Side-chain swaps in an antibody Fv against a putative pterin-4-alpha-carbinolamine dehydratase

The target is a putative pterin-4-alpha-carbinolamine dehydratase from Psychroserpens; the sequence shown may be one domain of it.

Target sequence: MGLLTDENIEKRLLRFPDWEHRNNTLYAEFEFDNFKDCFSAMSRIAFECEAQGHHPDWTNVYNMLKISLSTHDENGVTEKDFKLADAIEAIVEVEE

Starting Fv, VH then VL, each numbered sequentially from its first residue: VH: QVQLQQSDAELVKPGASVKISCKASGYTVNSLYMHWAKQKPEQGLEWIGYIHTSKGKTKYNEKFKGKATLTADKSSSTAYMQLNSLTSEDSAVYFCKRHKSDHWGQGTTLTVSS VL: DIQMTQSPASLSVSVGETVTITCRASENVVGYVAWYQQKQGKSPQLLVYANNKRADGVPSRFSGSGSGTQYSLKINSLQSEDFGSYYCQHILELPLTFGGGTRLEIK

A model of the two together, with the target as the first chain:
């Protein structure tokens, strides 16, 4: 899977309202009710990252999680980034 | 466990408006999208649009712009779809569905007749 | 808009047989295809997502496959509880279009 064009990225982002194309990455911020819920989500995301072999650049401060996705080998956004974004949204949406 | 409960079936006259509700119960997290779909017996399923229930952001299938208006009340975990200027073509079962998980409402039957 | 052309529209088969339902997308959907089962009077239920991943609790006799513009749902060793309607859907980009459906009748 190769580098996506800016046009294709923007079309795909229409179904990802929490994400934007920023600095050659897919970027999102998620606010949780508390640190425990944020960390639980991060833990589940980490397992998915290992399963896909694709990892985010991310920052957590208390209940905030900031995520940037890109494919370093391609120097931009590829299908791998959208595949991981889909999985992240599923994890953030799911109740425990 | 998450469940989606939709409002009861509606029988309405042409030209009226109706507002269908979809209440989520169970545990929720911040990023929730609620999708809506229309199903007529012979035409199958059509995607109407979605709403981000906490941020209010919406997207619509162009076919339903002007027909459907999606809103949400975060405090009650309820999404709404208003259908305006009803005609017999709007008679269908309408479903709500969560974005990523396989949670569908039970469906709301709308019958538009004179 | 990306269209999903589903076939066959209906099918009558015996328990124990193998069934294949197909969807053709008007554009490459890159494996962003879901399959649903719907019983009469009920809401749809997810069988397969992301082309070939079974949803939790779905029997292994259901499998999805495909790439590019062509996708299939296969049901091995059909059971009596499998009758109903089946729909594909792409989720690559908006609008999220469904196939026309396949009614599966058990002989």
């Amino acid at each position: 899977m190769g580098l996506l064009t800016d046009e294709n990225i923007e079309k795909r982002l229409l179904r990802f309202p929490d994400w934007e194309h920023r600095n050659n990455t897919l970027y999102a911020e998620f606010e949780f009710d508390n640190f425990k819920d944020c960390f639980s989500a991060m833990s589940r995301i980490a397992f998915e990252c290992e399963a896909q072999g694709h990892h985010p650049d991310w920052t957590n401060v208390y209940n905030m999680l900031k995520i940037s996705l890109s494919t370093h080998d391609e120097n931009g956004v590829t299908e791998k980034d959208f595949k991981l974004a889909d999985a992240i949204e599923a994890i953030v949406e799911v109740e425990e | 466990q998450v469940q989606l409960q939709q409002s009861d079936a509606e029988l309405v006259k042409p030209g009226a408006s109706v507002k269908i509700s979809c209440k989520a119960s169970g545990y929720t997290v911040n990023s929730l999208y609620m999708h809506w779909a229309k199903q007529k017996p012979e035409q199958g399923l059509e995607w109407i649009g979605y709403i981000h229930t906490s941020k209010g952001k919406t997207k619509y299938n162009e076919k339903f712009k002007g027909k459907a208006t999606l809103t949400a009340d975060k405090s009650s975990s309820t999404a709404y779809m208003q259908l305006n200027s009803l005609t017999s073509e709007d008679s269908a079962v309408y479903f709500c569905k969560r974005h990523k998980s396989d949670h569908w409402g039970q469906g709301t039957t709308l019958t538009v007749s004179s | 808009d990306i269209q999903m052309t589903q076939s066959p529209a209906s099918l009558s088969v015996s328990v124990g047989e193998t069934v294949t339902i197909t969807c053709r997308a008007s554009e490459n959907v890159v494996g962003y295809v879901a399959w649903y089962q719907q019983k009469q009077g009920k809401s749809p239920q997810l069988l397969v997502y992301a082309n070939n991943k079974r949803a939790d609790g779905v029997p292994s006799r259901f499998s999805g496959s495909g790439s590019g513009t062509q996708y299939s749902l296969k049901i091995n060793s059909l059971q009596s509880e499998d009758f109903g309607s089946y729909y594909c859907q792409h989720i690559l980009e908006l609008p999220l279009t469904f196939g026309g459906g396949t009614r599966l009748e058990i002989k």

Every structure and every binding outcome in these notes comes from computation; none has been measured.

The first mutant carries two swaps in VH, p.Leu32Asp in CDR-H1 and p.Lys57Gly in CDR-H2. It is a far poorer predicted binder than the starting Fv, which stays as the template. In the template, VH Leu32 packs against target Glu93, and VH Lys57 lies against target Pro17. The mutant gives no pose reliable enough to show what replaces these contacts. Asp32 would bring a negative charge towards an acidic stretch of the target, which probably hurts, while Gly57 has no side chain to cover Pro17. The two swaps come together, so the loss can't be divided between them.

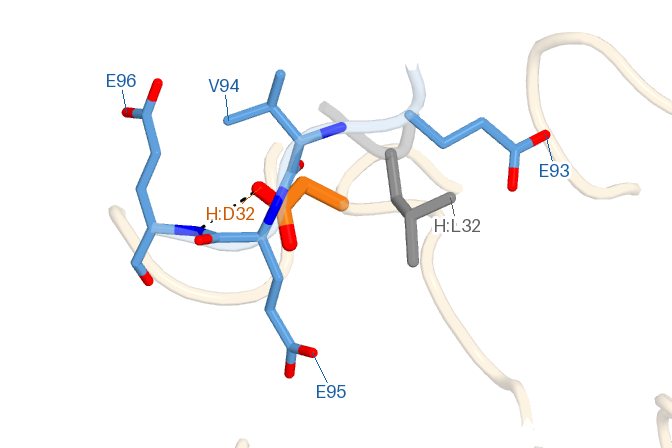
Close-up of VH p.Leu32Asp, with the old side chain in gray, the new one in orange and target residues Glu93, Val94, Glu95 and Glu96 in blue. These views use one predicted model apiece and draw its polar contacts as dashes; the text counts only contacts that most of the models share.

The next mutant has a single swap in CDR-L3, p.Glu93Ser in VL. The modelled interface deteriorates badly, and the template is unchanged. VL Glu93 forms a salt bridge with target Lys11. Serine is small and uncharged, so it can't keep that charge pair, and this is the likely reason for the loss. The prediction doesn't settle on a dependable pose, so what Ser93 does instead stays unknown.

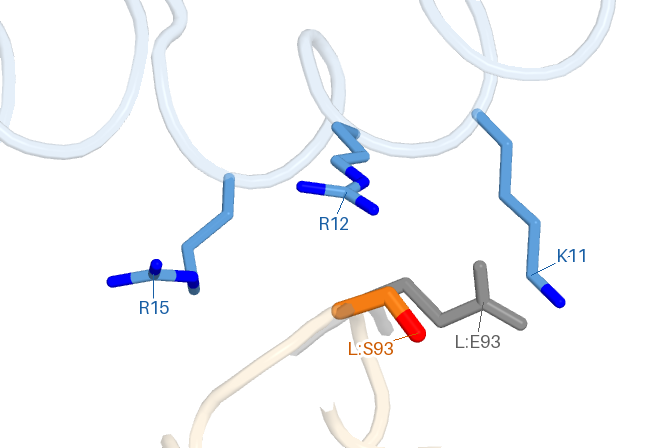
Close-up of VL p.Glu93Ser beside target residues Lys11, Arg12 and Arg15.

Two swaps in CDR-H1 follow, p.Tyr27Leu and p.Val29Pro, both in VH. The mutant is level with the template as a predicted binder, and neither swap is carried forward. VH Tyr27 makes only marginal contact with target Glu95, and Leu27 is just as marginal, now near Glu96. VH Val29 packs on target Val92 and Glu93, whereas Pro29 holds no lasting contact. Losing that packing without a visible penalty suggests that this edge of CDR-H1 adds little to the modelled binding, though two changes that cancel out can't be excluded.

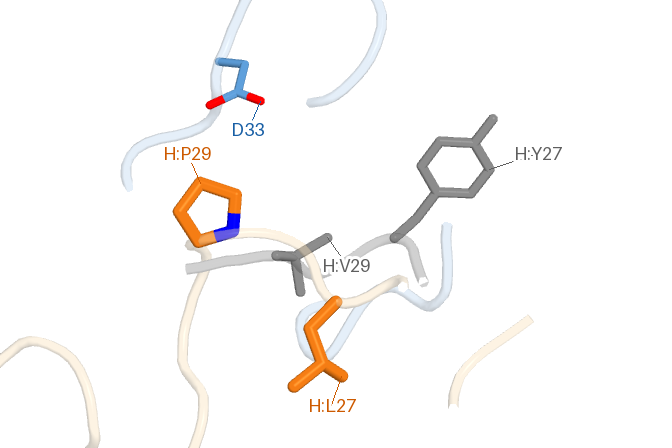
Close-up of VH p.Val29Pro and p.Tyr27Leu, with the old binder laid onto the new pose and target residue Asp33 drawn.

The next mutant pairs p.Asn30Ile in CDR-H1 of VH with p.Tyr32Gln in CDR-L1 of VL. It is a poorer predicted binder, so the template stands. On the VH side, Asn30 packs on target Phe32, and Ile30 widens that contact to Phe30, Phe32 and Val92. On the VL side, Tyr32 hydrogen-bonds to target Arg12 and Glu79 and packs on Arg15 and Glu79, while Gln32 only grazes Arg15 and Asp86. Elsewhere, VH Lys57 gains a hydrogen bond to the backbone of Pro17, but VH His99 loses its hydrogen bonds to Glu89 and Glu93, and the backbone of VH Lys100 loses its own to Glu93. The contacts point towards the lost aromatic ring in VL as the costlier change, but this pair can't prove it.

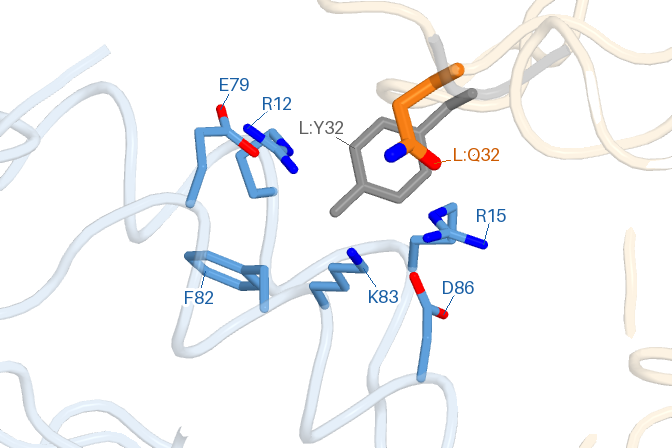
Close-up of VL p.Tyr32Gln beside target residues Arg12, Arg15, Glu79, Phe82, Lys83 and Asp86.

VH position 30 is then changed alone, with p.Asn30Thr. There is no real change in predicted binding, and the template keeps its asparagine. Asn30 packs on target Phe32; Thr30 gives that up and makes only a glancing contact with Glu31. The contact with Phe32 therefore seems to be worth little in the model.

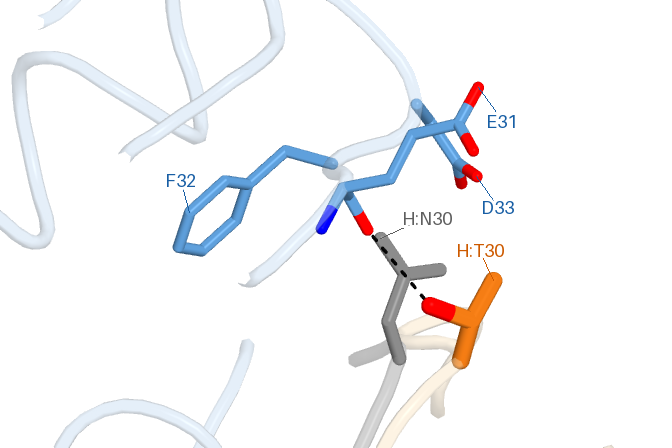
Close-up of VH p.Asn30Thr beside target residues Glu31, Phe32 and Asp33.

Another VH pair comes next, p.Ser31Thr in CDR-H1 and p.Tyr50Asn in CDR-H2. The result is a large predicted loss, and both swaps are dropped. In the template, Ser31 hydrogen-bonds to target Asp18 and packs on Phe30. Tyr50 packs on Pro17, and its side chain hydrogen-bonds to the backbone of Leu14. The mutant yields no pose firm enough to interpret. Asn50 is smaller and lacks the aromatic ring, so poorer cover of Pro17 is a plausible cause, but Thr31 changes at the same time and its share is unknown.

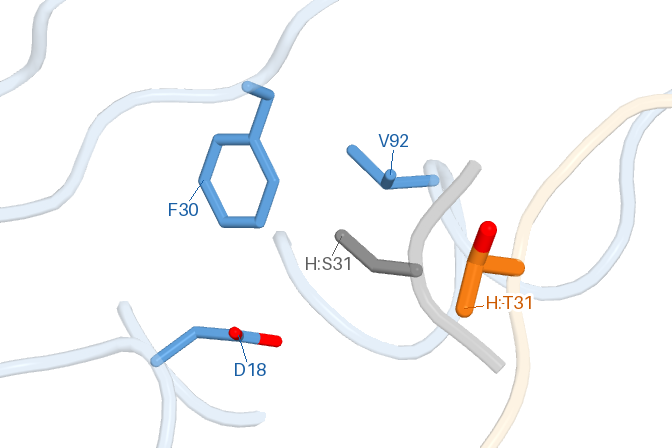
Close-up of VH p.Ser31Thr beside target residues Asp18, Phe30 and Val92.

VL position 93 is revisited with p.Glu93Phe. The mutant is a far better predicted binder than the template, and Phe93 is carried forward. The old glutamate pairs its charge with target Lys11. Phe93 gives up that salt bridge and packs on both Lys11 and Arg12 instead. A large aromatic ring can lie against the long side chains of lysine and arginine, which probably makes up for the lost charge pair; serine offers neither the charge nor the bulk. In VH, Lys57 gains a hydrogen bond to the backbone of Pro17, and Arg98 gains a salt bridge with target Glu93.

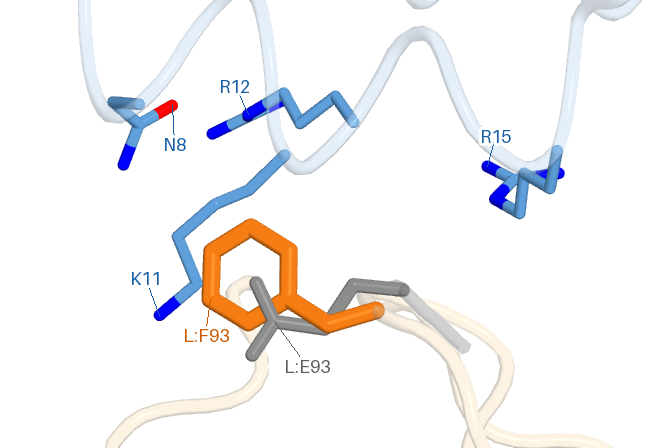
Close-up of VL p.Glu93Phe beside target residues Asn8, Lys11, Arg12 and Arg15.

With Phe93 in the template, the next mutant takes two neighboring swaps in CDR-L3 of VL, p.Leu92Asn and p.Phe93Tyr. It is a far poorer predicted binder, and the template keeps Leu92 and Phe93. Leu92 packs on target Arg12, and its backbone hydrogen-bonds to Arg15; Phe93 packs on Lys11 and Arg12. No trustworthy pose emerges for the mutant. Asn92 replaces a greasy side chain with a polar one, which may weaken the packing, but Tyr93 could also be at fault, and the pair doesn't separate them.

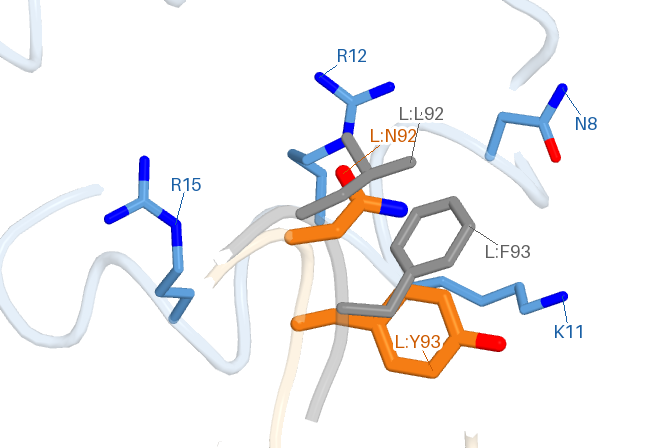
Close-up of VL p.Phe93Tyr and p.Leu92Asn beside target residues Asn8, Lys11, Arg12 and Arg15.

Two swaps in CDR-H2 of VH come next, p.His52Tyr and p.Ser54Lys. The modelled interface improves, and both swaps join the template. His52 already packs on target Pro17 and hydrogen-bonds to Asp18; Tyr52 does the same and also packs on Asp18. Ser54 has no lasting contact, while Lys54 forms salt bridges with Asp18 and Glu96. VH Lys57 now packs on Pro17. There are losses too: in VH, Tyr27 no longer packs on Glu95, Ser31 leaves Phe30, and Tyr33 loses its hydrogen bond to Asp18. A positive charge near these acids is a likely help, but the gain belongs to the pair.

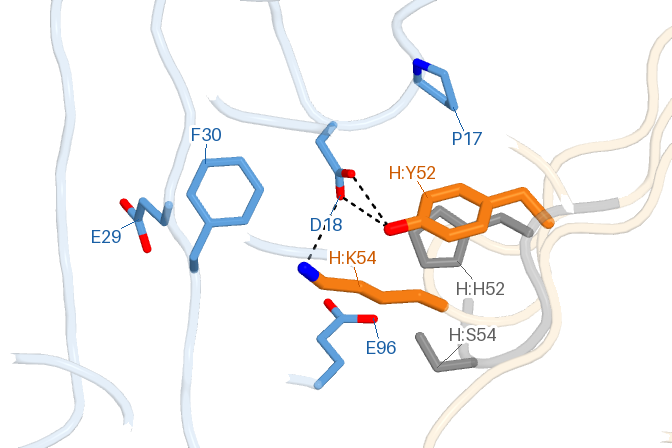
Close-up of VH p.His52Tyr and p.Ser54Lys beside target residues Pro17, Asp18, Glu29, Phe30 and Glu96.

VH position 31 returns alone as p.Ser31Lys. Predicted binding is about the same, and the template keeps its serine. Ser31 now only brushes target Glu96, whereas Lys31 packs on it and forms a salt bridge. The charges match well, yet the extra contact brings no clear predicted gain, and the contacts don't explain why.

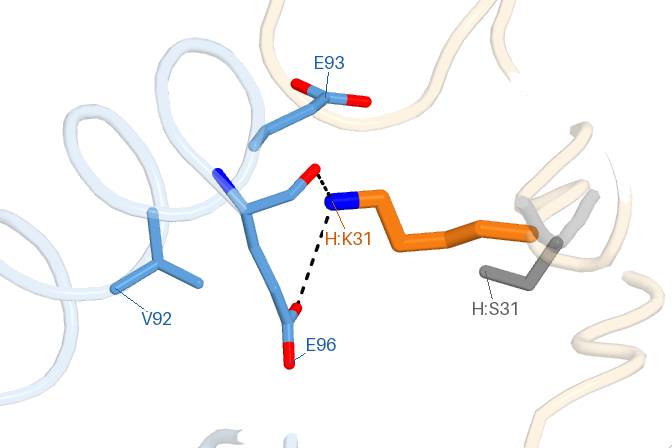
Close-up of VH p.Ser31Lys beside target residues Val92, Glu93 and Glu96.

In CDR-L1 of VL, the next swap is p.Tyr32Trp. The mutant is a better predicted binder, and Trp32 enters the template. Tyr32 hydrogen-bonds to target Glu79 and packs on it. Trp32 keeps the hydrogen bond and packs across Arg15, Phe16, Phe82, Lys83 and Asp86, and VL Leu96 now packs on Arg15 as well. The larger aromatic side chain covers more of the target, which probably accounts for the gain.

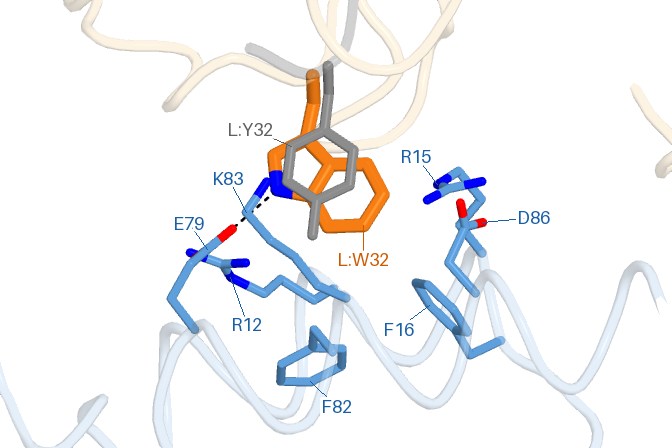
Close-up of VL p.Tyr32Trp beside target residues Arg12, Arg15, Phe16, Glu79, Phe82, Lys83 and Asp86.

VL p.Ile91Thr, in CDR-L3, is tried next. It neither helps nor hurts to any clear degree, and Ile91 stays in the template. The isoleucine packs on target Arg15, and its backbone hydrogen-bonds to the same residue. Thr91 loses the packing but keeps the backbone bond, which may be the part that matters here.

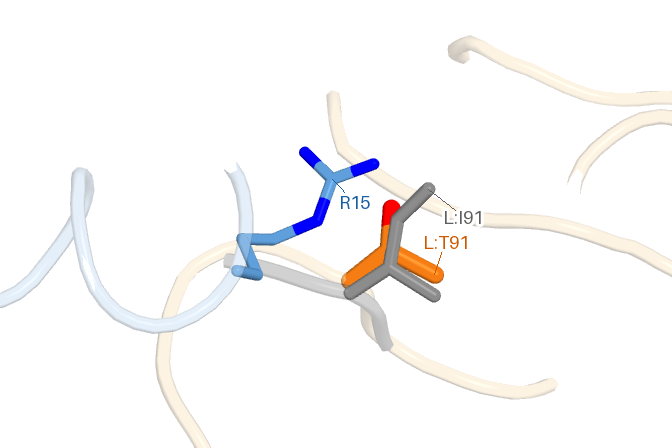
Close-up of VL p.Ile91Thr beside target residue Arg15.

The same VL position is then cut back further, with p.Ile91Ala. Again the mutant matches the template in predicted binding, and the template is left alone. Ala91 also gives up the packing on target Arg15 and also keeps the backbone hydrogen bond. With two smaller side chains giving the same result, the isoleucine side chain seems to contribute little.

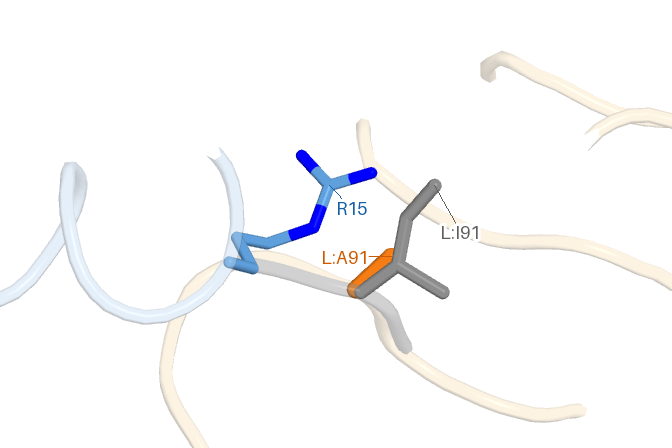
Close-up of VL p.Ile91Ala beside target residue Arg15.

The next mutant joins p.Tyr33Val in CDR-H1 of VH to p.Val30Ile in CDR-L1 of VL. Its predicted binding is on a par with the template, which remains as it is. VH Tyr33 hydrogen-bonds to the backbone of target Arg15 and packs on Pro17; Val33 keeps only the packing. VL Val30 packs on Glu79, while Ile30 has just a light touch on Arg12 and Glu79. VH His99 takes up a hydrogen bond to the backbone of Arg15, packs on that residue and gains a backbone hydrogen bond to Glu93, but VH Lys54 loses its salt bridge with Asp18. These gains and losses may roughly balance.

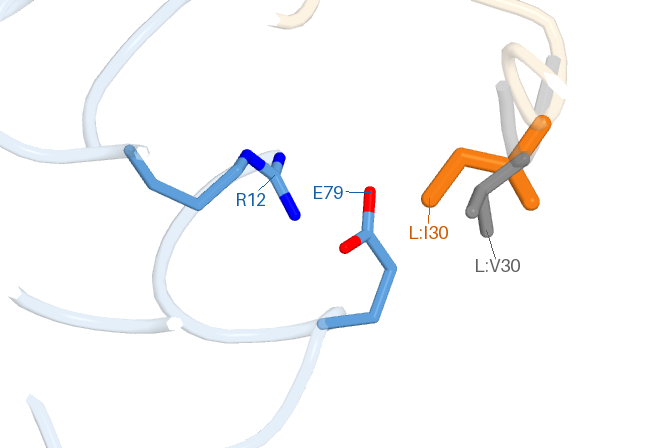
Close-up of VL p.Val30Ile beside target residues Arg12 and Glu79.

Another VL pair follows, p.Trp32Asp in CDR-L1 and p.Phe93Gln in CDR-L3. The mutant is a far poorer predicted binder, and neither swap is kept. Trp32 packs broadly and hydrogen-bonds to target Glu79; Asp32 instead forms a salt bridge with Arg12 and puts its negative charge close to Glu79. Phe93 packs on Asn8, Lys11 and Arg12, but Gln93 reaches only Arg12. The whole pose shifts. VH Tyr33 gains a hydrogen bond to Glu89 and VH Lys55 a salt bridge with Asp18, while VH Tyr33 and Arg98 lose hydrogen bonds to the backbones of Arg15 and Glu93, and VH Tyr50 comes off Pro17. Two aromatic side chains go at once, a likely cause of the loss, though their shares can't be told apart.

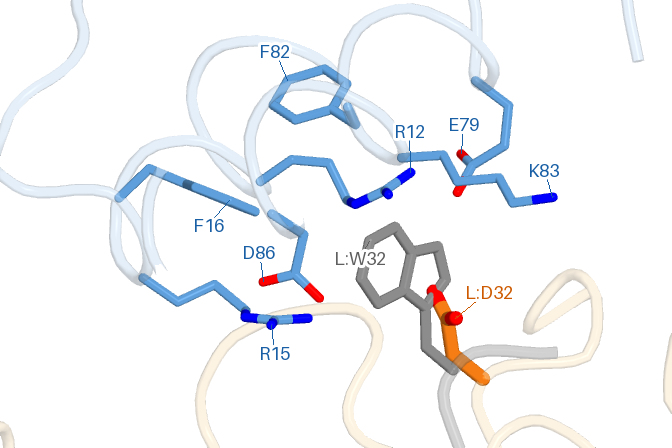
Close-up of VL p.Trp32Asp beside target residues Arg12, Arg15, Phe16, Glu79, Phe82, Lys83 and Asp86.

The best design is therefore the template with Tyr52 and Lys54 in VH and Trp32 and Phe93 in VL. It is a far better predicted binder than the starting Fv.

Best design, VH then VL: VH: QVQLQQSDAELVKPGASVKISCKASGYTVNSLYMHWAKQKPEQGLEWIGYIYTKKGKTKYNEKFKGKATLTADKSSSTAYMQLNSLTSEDSAVYFCKRHKSDHWGQGTTLTVSS VL: DIQMTQSPASLSVSVGETVTITCRASENVVGWVAWYQQKQGKSPQLLVYANNKRADGVPSRFSGSGSGTQYSLKINSLQSEDFGSYYCQHILFLPLTFGGGTRLEIK

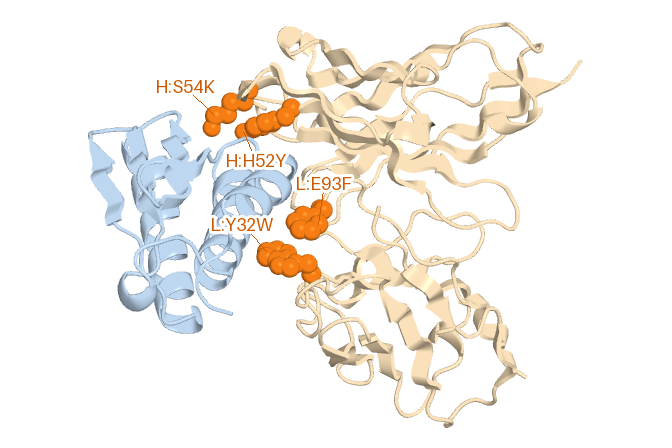
The whole final complex, with the target in pale blue, the binder in pale orange and the side chains that differ from the start as orange spheres.

Taken together, the predictions favor a binder that sets aromatic side chains from VL against the target's Lys11, Arg12 and Arg15 region, and basic side chains from VH against its acids. VL position 93 is the most sensitive: phenylalanine is far better than glutamate, and serine far worse. Tyrosine and glutamine appear there only in failing pairs, so they are doubtful rather than excluded. VL position 32 favors a broad aromatic side chain, with tryptophan ahead of tyrosine; glutamine and aspartate each appear in a losing pair. Leu92 beside them is best left greasy, with the same caution.

In VH, Tyr52 with Lys54 suits Pro17 and Asp18 as a pair. Tyr50 also covers Pro17 and is best kept, since the one mutant that loses it fails, although Ser31 changes there too. Lys100 and Arg98 face Asp86 and Glu93 in the final model, but neither is tested by a swap. An added positive charge isn't always rewarded, as Lys31 shows.

Some positions look forgiving. VL 91 accepts threonine or alanine, apparently because its backbone makes the lasting bond, and VH 30 accepts threonine. VH 27 and 29 tolerate a joint change, as do VH 33 and VL 30. What the predictions advise against is a small polar residue at VL 93 and, less certainly, an acid facing the target's own acids near Glu79 and Glu93.